# Changing an antibody Fv against a ClpX-type ZB domain-containing protein

The target is a ClpX-type ZB domain-containing protein from Planctomycetota.

Target sequence: MMHRSGIDDNNVQPEDILCDFCGNTAWANDVPCVEGHQGSIICGNCLSVAYCELVLAKEGEPTEEKCRMCLENREEPVWNGAIEPIASICRRCTKQSSAVLNKSKQWDWSKPTA

Starting Fv, with VH and VL each numbered sequentially: VH: EVQLVQSGAEVKKPGASVKVSCKASGYTFTRYKMYWVRQAPGQGLEWIGEIYPKSGTTNFNEKFKSRATLTVDTSTSTAYLELSSLRSEDTAVYYCARFQFRSYWGQGTLVTVSS VL: DIQMTQSPSSLSASVGDRVTITCKASQNIALLLAWFQQKPGKAPKGLIRSAFLLDSGVPSRFSGSGSGTDFTLTISSLQPEDFATYYCQQYLSRPRTFGQGTKVEIK

The two are predicted to dock like this:
């Protein structure tokens, strides 16, 4: 889980929690997020990009590192985040996270279409 | 730091072939696709094709498919474009590029085809 | 093939102006659009990918927006180093295709 620098680990506020892939504050500005294993977080904006690239375009890069969301290495292309340290998300987690947000009645988020 | 360094300019006659090299450094060569793009003098950009270095898989713009060959040498982290049966309209600057995550371009290789 | 059409083909502007360049795809490309800058005699430079994600080191005066078929590159306050030709490029499907370019010239 990614936090702002200099916080007290015993007093983490919602605004201190960041998207692992872009570093923006999680759940800010009406942008939903999905939580994965060990407190990993992908925001809806990053998820839209990952879905476009991995699912619609069938693009992405191989990786030697585990998917940040499920901690598995599936030997298939991933989407890499925009900040250091680079986080990767696999196609399966991209689809699963997108299904969660697409079905949610709390958020006005939908899967990208082409 | 990521760098793509291309081979030098070429002058060719119609009907000949040219092979342009692109040496990559500063990243894991097999992790990213290499794209080839060209630009005729005073013109826009035209995608030639792409190669995935790990598998050798290629995809081509149909316009070039019969004349273009894309290869890699993973031991030297070098990609190659070979274009055969050259015509005067193939005169262009040829670029290698890596677009994914961040965009990096080679410096370009001018290929001049003239009789 | 997906055709990419840029508007305008060229424009003249002064330092400090807000500049807007549009790019239209012949079919829905979702967010799979990139913007590039090219100065004479130089290789193109990536500005934006995924319609709105700035490449590292790109000044914040550059922004991208749009989805589907209509996309916009905006330079909020034109600087002397921004006089160049700008290209959009779709990467949803093969062949990858570029717009014809928009030349931004000093007035």
């Amino acid at each position: 889980m990614m936090h702002r620098s200099g916080i007290d680990d015993n007093n983490v506020q919602p605004e201190d929690i960041l998207c692992d892939f872009c570093g923006n504050t999680a759940w800010a500005n009406d942008v939903p997020c999905v939580e994965g294993h060990q407190g990993s977080i992908i925001c809806g904006n990053c998820l839209s990009v990952a879905y476009c690239e991995l699912v619609l375009a069938k693009e992405g890069e191989p990786t030697e590192e585990k998917c940040r969301m499920c901690l598995e290495n599936r030997e298939e292309p991933v989407w890499n985040g925009a900040i250091e340290p680079i986080a990767s998300i696999c196609r399966r987690c991209t689809k699963q996270s997108s299904a969660v947000l697409n079905k949610s009645k709390q958020w006005d988020w939908s899967k990208p279409t082409a | 730091e990521v760098q793509l360094v291309q081979s030098g300019a070429e002058v060719k006659k119609p009907g000949a072939s040219v092979k342009v090299s692109c040496k990559a450094s500063g990243y894991t060569f097999t992790r990213y696709k290499m794209y080839w793009v060209r630009q005729a003098p005073g013109q826009g950009l035209e995608w030639i094709g792409e190669i995935y270095p790990k598998s050798g898989t290629t995809n081509f713009n149909e316009k070039f498919k019969s004349r273009a060959t894309l290869t890699v040498d993973t031991s030297t982290s070098t990609a190659y474009l070979e274009l055969s049966s050259l015509r005067s309209e193939d005169t262009a600057v040829y670029y290698c590029a890596r677009f994914q995550f961040r965009s990096y371009w080679g410096q370009g290789t001018l290929v001049t085809v003239s009789s | 093939d997906i055709q990419m059409t840029q508007s305008p083909s060229s424009l003249s502007a002064s330092v400090g102006d807000r500049v807007t360049i549009t790019c239209k795809a012949s079919q829905n490309i979702a967010l799979l659009l990139a913007w590039f800058q090219q100065k004479p005699g130089k290789a193109p430079k990536g500005l934006i990918r995924s319609a709105f994600l700035l490449d590292s080191g790109v000044p914040s005066r550059f922004s991208g927006s749009g989805s589907g078929t209509d996309f916009t590159l905006t330079i909020s306050s034109l600087q002397p180093e921004d006089f160049a030709t700008y290209y959009c490029q779709q990467y949803l499907s093969r062949p990858r295709t570029f717009g014809q370019g928009t030349k931004v010239e000093i007035k």

Every structure and outcome here comes from comparing computed models, and none is measured.

## Round 1: VL Leu32 to His

Is the VL Leu32 to His variant predicted to lose affinity?

Result: Yes, heavily, so the starting design remains the baseline. Leu32 rests against target Cys52 and Glu53 on a helix. With histidine, the Fv cannot be placed reliably, which suggests that a polar ring suits this spot poorly.

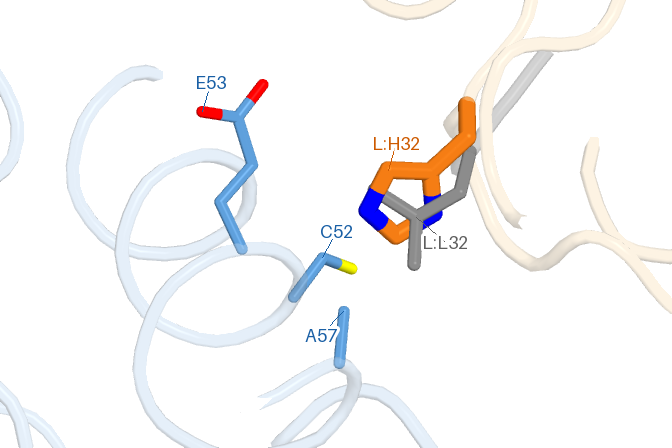
VL Leu32 (gray) to His (orange), with target Cys52, Glu53 and Ala57 (blue). Throughout, dashed lines are the polar contacts of just the one model drawn; the discussion ignores those that don't recur across predictions.

## Round 2: VH Arg31 to Lys, VH Phe99 to Glu

Do these changes leave predicted binding better or worse than the baseline?

Result: Better, and both are carried forward. Arg31 hydrogen-bonds to target Asn80, whereas Lys31 forms a salt bridge with target Glu65. New hydrogen bonds join VH Tyr52 to the target Gly60 backbone and VL Tyr91 to target Glu53. Position 99 has no lasting contact either way, but may act indirectly.

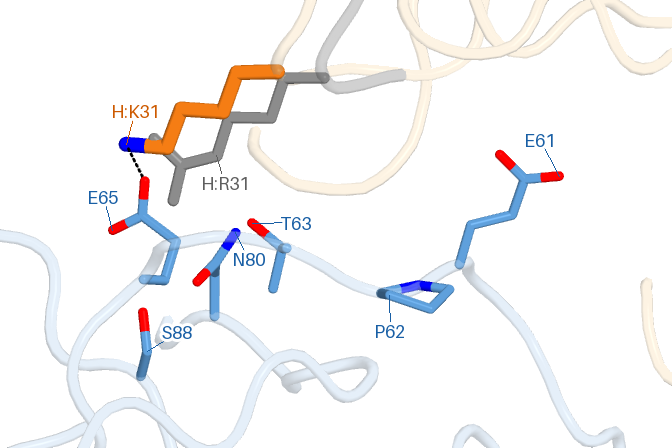
VH Arg31 to Lys, with target Pro62, Glu65 and Asn80.

## Round 3: VH Ser55 to Arg, VL Arg49 to Leu

Does this pair weaken or strengthen the modelled grip?

Result: It weakens it greatly, and the baseline stays. Ser55 gives up a hydrogen bond to target Glu61, and its replacement only grazes target Pro62. Uncharged leucine cannot keep Arg49's salt bridge to target Glu53. VH Tyr52 also loses target Gly60, so several losses may contribute.

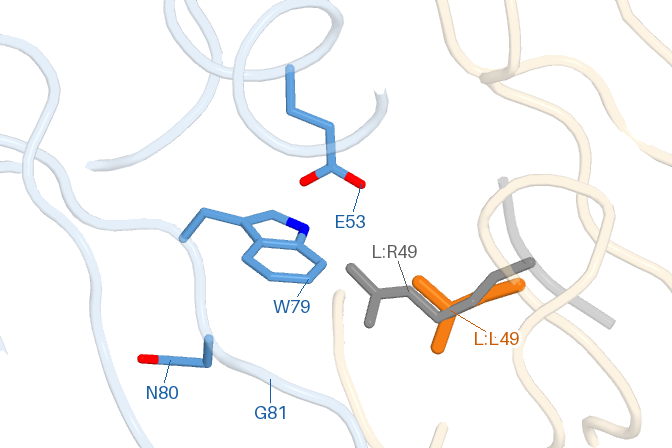
VL Arg49 to Leu, with target Glu53 and Trp79.

## Round 4: VL Ser50 to Asp, VL Arg96 to Gln

Does this variant show higher predicted affinity than the baseline?

Result: No, it is comparable, and neither change is kept. Asp50 still touches target Val49, but trades serine's hydrogen bond to target Glu53 for a close approach of like charges. Gln96 drops the salt bridge to target Glu59, while VL Arg49 and Tyr91 lose Glu53. The contacts do not explain why this costs so little.

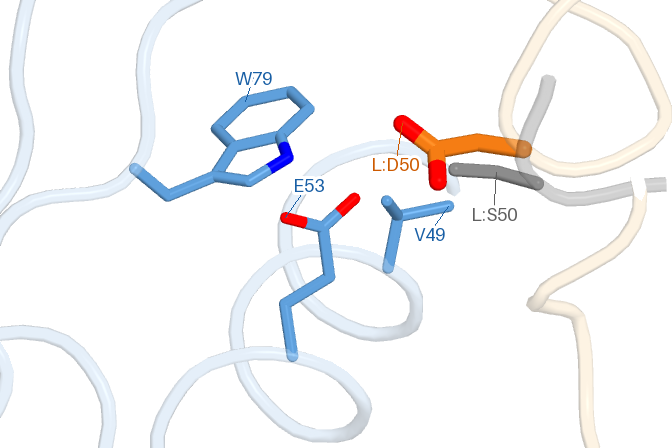
VL Ser50 to Asp, with target Val49, Glu53 and Trp79.

## Round 5: VL Leu31 to Pro, VL Leu92 to Asn

Would you expect these changes to loosen the binder's hold?

Result: Yes, the predicted hold loosens sharply, and both are dropped. Leu31 lies against target Ser48 and Cys52, and Leu92 against target Leu56, Ala57 and Ala114. The variant finds no dependable position. Proline may distort its loop, and polar asparagine may suit the nonpolar patch poorly.

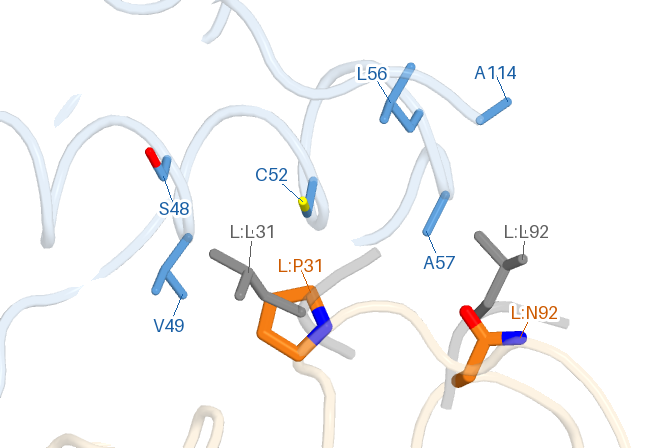
VL Leu31 to Pro and Leu92 to Asn, with target Cys52, Leu56 and Ala114.

## Round 6: VH Lys54 to His, VH Phe101 to Leu

Up, down or flat: predicted binding after these changes?

Result: Down, so the baseline stands. His54 lacks lysine's salt bridge to target Glu64. Leu101 touches target Glu61, leaving the Gly81, Ala82 and Ile86 patch that phenylalanine covers. VL Arg49 also loses its salt bridge. Either change could be responsible.

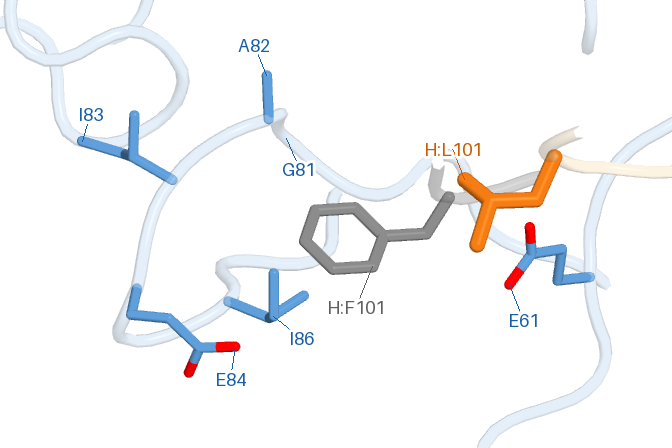
VH Phe101 to Leu, with target Glu61, Gly81, Ala82 and Ile86.

## Round 7: VH Tyr52 to Asp, VH Phe101 to Lys

Does this variant lose predicted affinity?

Result: No, it gains, and becomes the baseline. Asp52 gives up tyrosine's contacts with target Gly60 and Glu61. Lys101 leaves phenylalanine's patch to lie along Glu61, hydrogen-bonding to it through its own backbone. VH Lys31 and Tyr32 settle against target Pro62, although VH Lys31 and Lys33 lose salt bridges. A positive side chain plausibly suits this acidic loop, but its effect is not isolated.

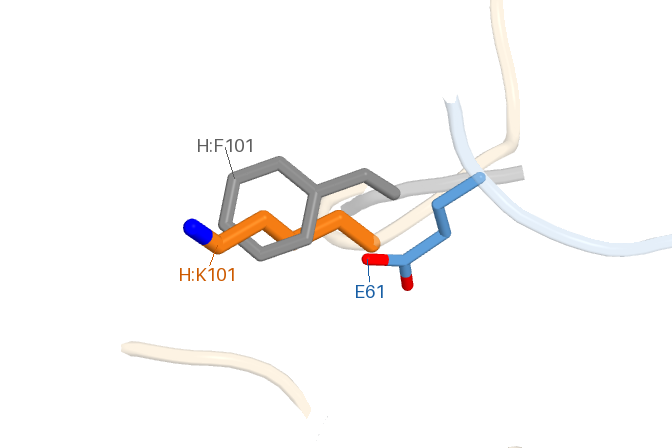
VH Phe101 to Lys beside target Glu61, with the old binder laid onto the new pose.

## Round 8: VH Tyr32 to Arg, VL Phe52 to Leu

Is modelled binding better or worse with this pair?

Result: Far worse, and the pair is discarded. Arg32 touches target Pro62 as tyrosine does, but Leu52 loses phenylalanine's contact with target Val49. The VH Lys101 backbone bond to target Glu61 also goes. One or both aromatic rings may supply a fit that the replacements lack.

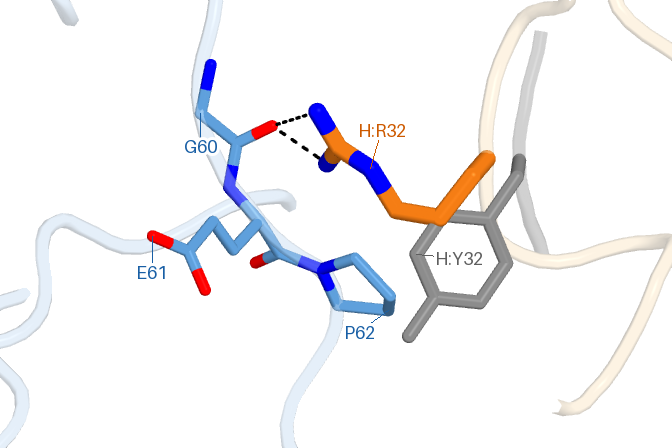
VH Tyr32 to Arg, with target Gly60, Glu61 and Pro62.

## Round 9: VL Arg94 to Lys

Does VL Arg94 to Lys weaken or strengthen the predicted grip?

Result: Neither; it is essentially unchanged, and arginine stays. The salt bridge to target Glu59 dwindles to a glancing contact, suggesting that this pairing adds little or that a nearby positive charge suffices.

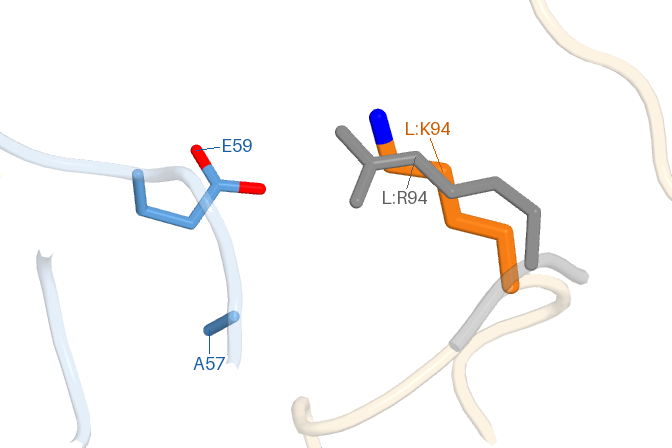
VL Arg94 to Lys, with target Ala57 and Glu59.

## Round 10: VL Asn28 to Arg, VL Leu32 to Phe

Is computed affinity enhanced in this variant?

Result: No, it is greatly diminished, and the baseline holds. Asn28 hydrogen-bonds to the target Thr113 backbone and touches Ala114, while Leu32 fits against target Cys52, Glu53 and Ala57. No convincing complex emerges for the variant. Phenylalanine may be too bulky, though Arg28 could also contribute.

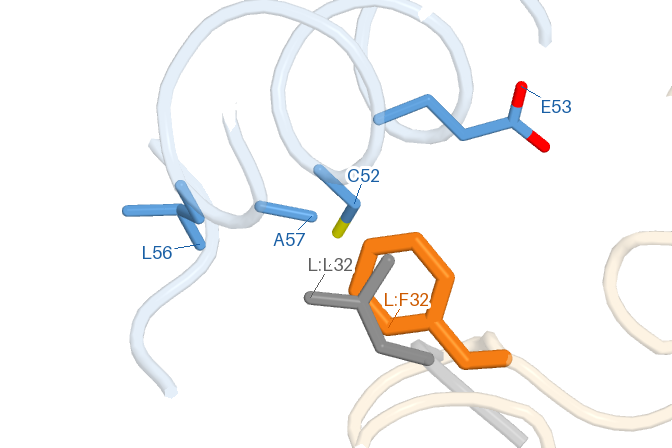
VL Leu32 to Phe, with target Cys52, Glu53, Leu56 and Ala57.

## Round 11: VL Asn28 to Thr, VL Leu32 to Phe

Would you expect this pairing to loosen the hold?

Result: Yes, the modelled hold is far looser, and neither change survives. Again the Fv has no reliable placement, even with a small residue replacing Asn28. Suspicion falls on the shared Phe32, but both variants also remove the asparagine that bonds to target Thr113.

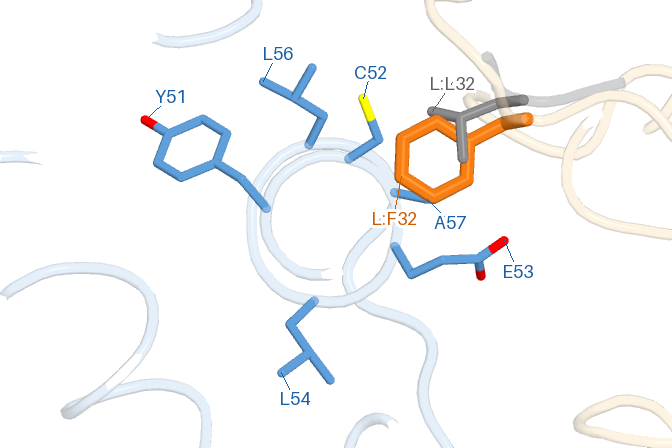
VL Leu32 to Phe, laid onto the earlier design's pose, with target Cys52, Glu53 and Ala57.

## Round 12: VL Asn28 to Val, VL Arg96 to Tyr

Does predicted binding go up, go down or stay flat?

Result: Down, steeply, leaving the baseline in place. Val28 still touches target Ala114, but its side chain cannot hydrogen-bond to Thr113. Tyr96 only brushes target Glu59, which swaps its Arg96 salt bridge for one with VH Lys33. VH Lys101 loses its backbone bond too. Since round 4 tolerates losing Arg96, Asn28 may be the costlier loss.

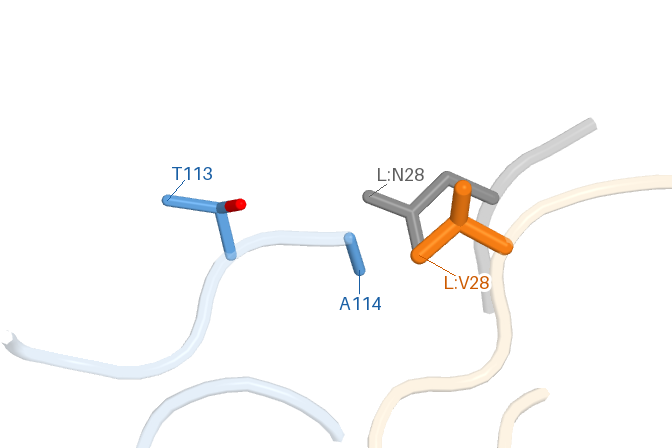
VL Asn28 to Val, with target Thr113 and Ala114.

## Round 13: VL Arg96 to Trp

Is VL Arg96 to Trp predicted to cost affinity?

Result: No, it adds affinity in the model and joins the baseline. Tryptophan lies against target Glu59 in place of arginine's salt bridge, and VH Lys101 loses its backbone bond to target Glu61. The broad ring's packing seems to outweigh both losses, perhaps because VL Arg94 still balances the glutamate's charge.

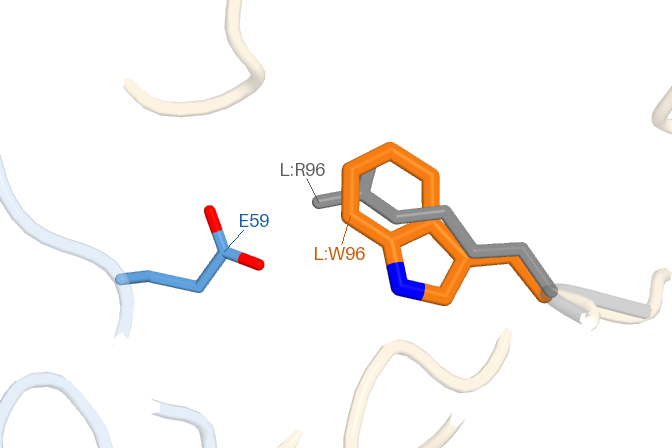
VL Arg96 to Trp, with target Glu59.

## Round 14: VL Arg49 to Lys, VL Leu92 to Ile

Do these changes make predicted binding better or worse?

Result: Much worse, so both are set aside. Lys49 only skims target Glu53, where arginine forms a salt bridge. Ile92 keeps target Ala114 but loses Leu56. Charge and hydrophobicity are preserved, so reach or branching probably matters at one or both sites.

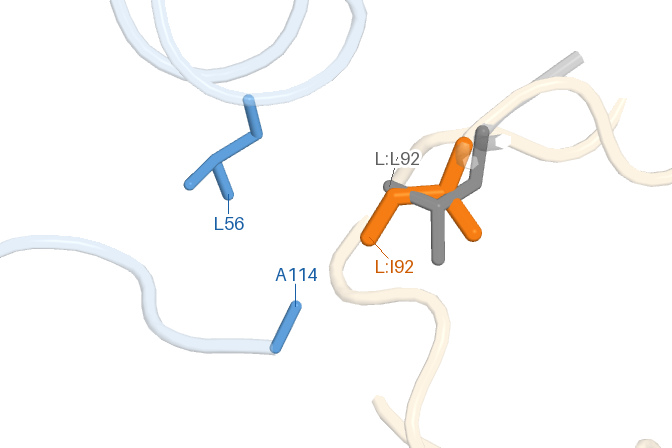
VL Leu92 to Ile, with target Leu56 and Ala114.

## Round 15: VL Tyr91 to Asn

Does VL Tyr91 to Asn weaken or strengthen the computed grip?

Result: It weakens it, and tyrosine is retained. Tyr91 both presses against target Glu53 and hydrogen-bonds to it, whereas Asn91 just grazes target Ala57. VL Trp96 also loses target Glu59. Asparagine appears too short, and polar contacts regained by VH Lys33 and Lys101 do not compensate.

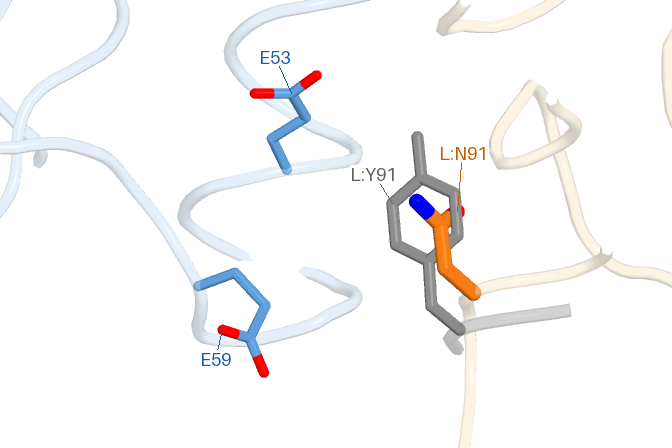
VL Tyr91 to Asn, with target Glu53 and Glu59.

## Round 16: VL Ser50 to Lys

Does VL Ser50 to Lys enhance predicted affinity?

Result: No, it falls sharply, and serine stays. Ser50 hydrogen-bonds to target Glu53, and the lysine variant yields no trustworthy complex despite its complementary charge. Because aspartate is tolerated in round 4, limited room is a plausible explanation.

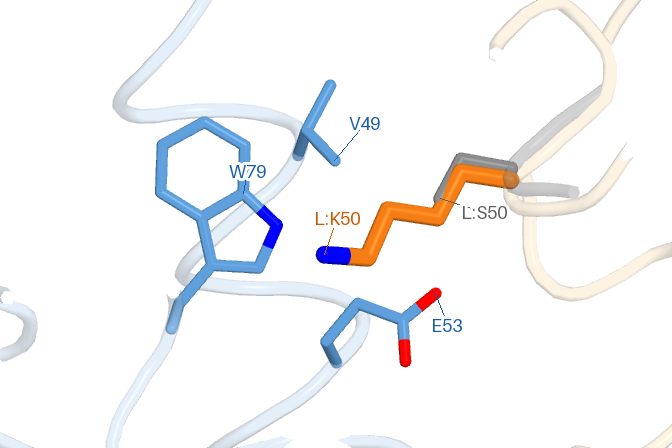
VL Ser50 to Lys, laid onto the earlier design's pose, with target Val49, Glu53 and Trp79.

## Round 17: VH Glu99 to Leu, VH Gln100 to Gly

Would you expect a looser hold after these changes?

Result: No, the predicted hold tightens, and both are kept. Position 99 still makes no lasting contact, and the faint touch at 100 shifts from target Glu59 to Glu61. VH Lys101 regains its backbone bond to Glu61. Glycine may let the loop settle, or removing a negative charge may help near this acidic surface.

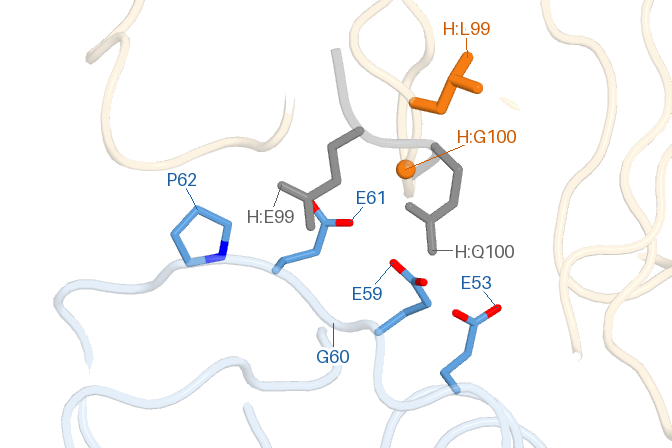
VH Glu99 to Leu and Gln100 to Gly, with target Glu53, Glu59 and Glu61.

## The final design

The round 17 design is the best overall, with predicted binding far better than the start. It carries VH Lys31, Asp52, Leu99, Gly100 and Lys101, plus VL Trp96.

Final sequence: VH: EVQLVQSGAEVKKPGASVKVSCKASGYTFTKYKMYWVRQAPGQGLEWIGEIDPKSGTTNFNEKFKSRATLTVDTSTSTAYLELSSLRSEDTAVYYCARLGKRSYWGQGTLVTVSS VL: DIQMTQSPSSLSASVGDRVTITCKASQNIALLLAWFQQKPGKAPKGLIRSAFLLDSGVPSRFSGSGSGTDFTLTISSLQPEDFATYYCQQYLSRPWTFGQGTKVEIK

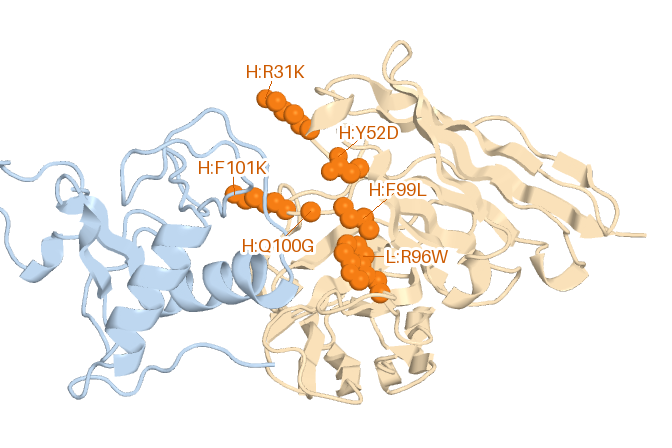
The final complex, with the target pale blue, the binder pale orange and side chains that differ from the start as orange spheres.

## What this target wants

Along the target helix from Val49 to Ala57, the predictions favor closely fitted nonpolar side chains: VL Leu31, Leu32, Phe52 and Leu92. Target Glu53 pairs with VL Arg49, a small Ser50 and Tyr91, although round 4 suggests these bonds are not indispensable. VL Asn28 supplies a hydrogen bond to the target's tail.

At the target's acidic loop, they favor VL Trp96 against Glu59 with a positive residue at VL 94, VH Lys101 along Glu61, and VH Lys31 and Tyr32 at Pro62, with Lys31 also reaching Glu64.

They disfavor rings at VL 32, lysine at VL 50, asparagine at VL 91 and even the conservative pairing of VL Lys49 with Ile92. Preferences drawn from paired changes remain less certain than those tested alone.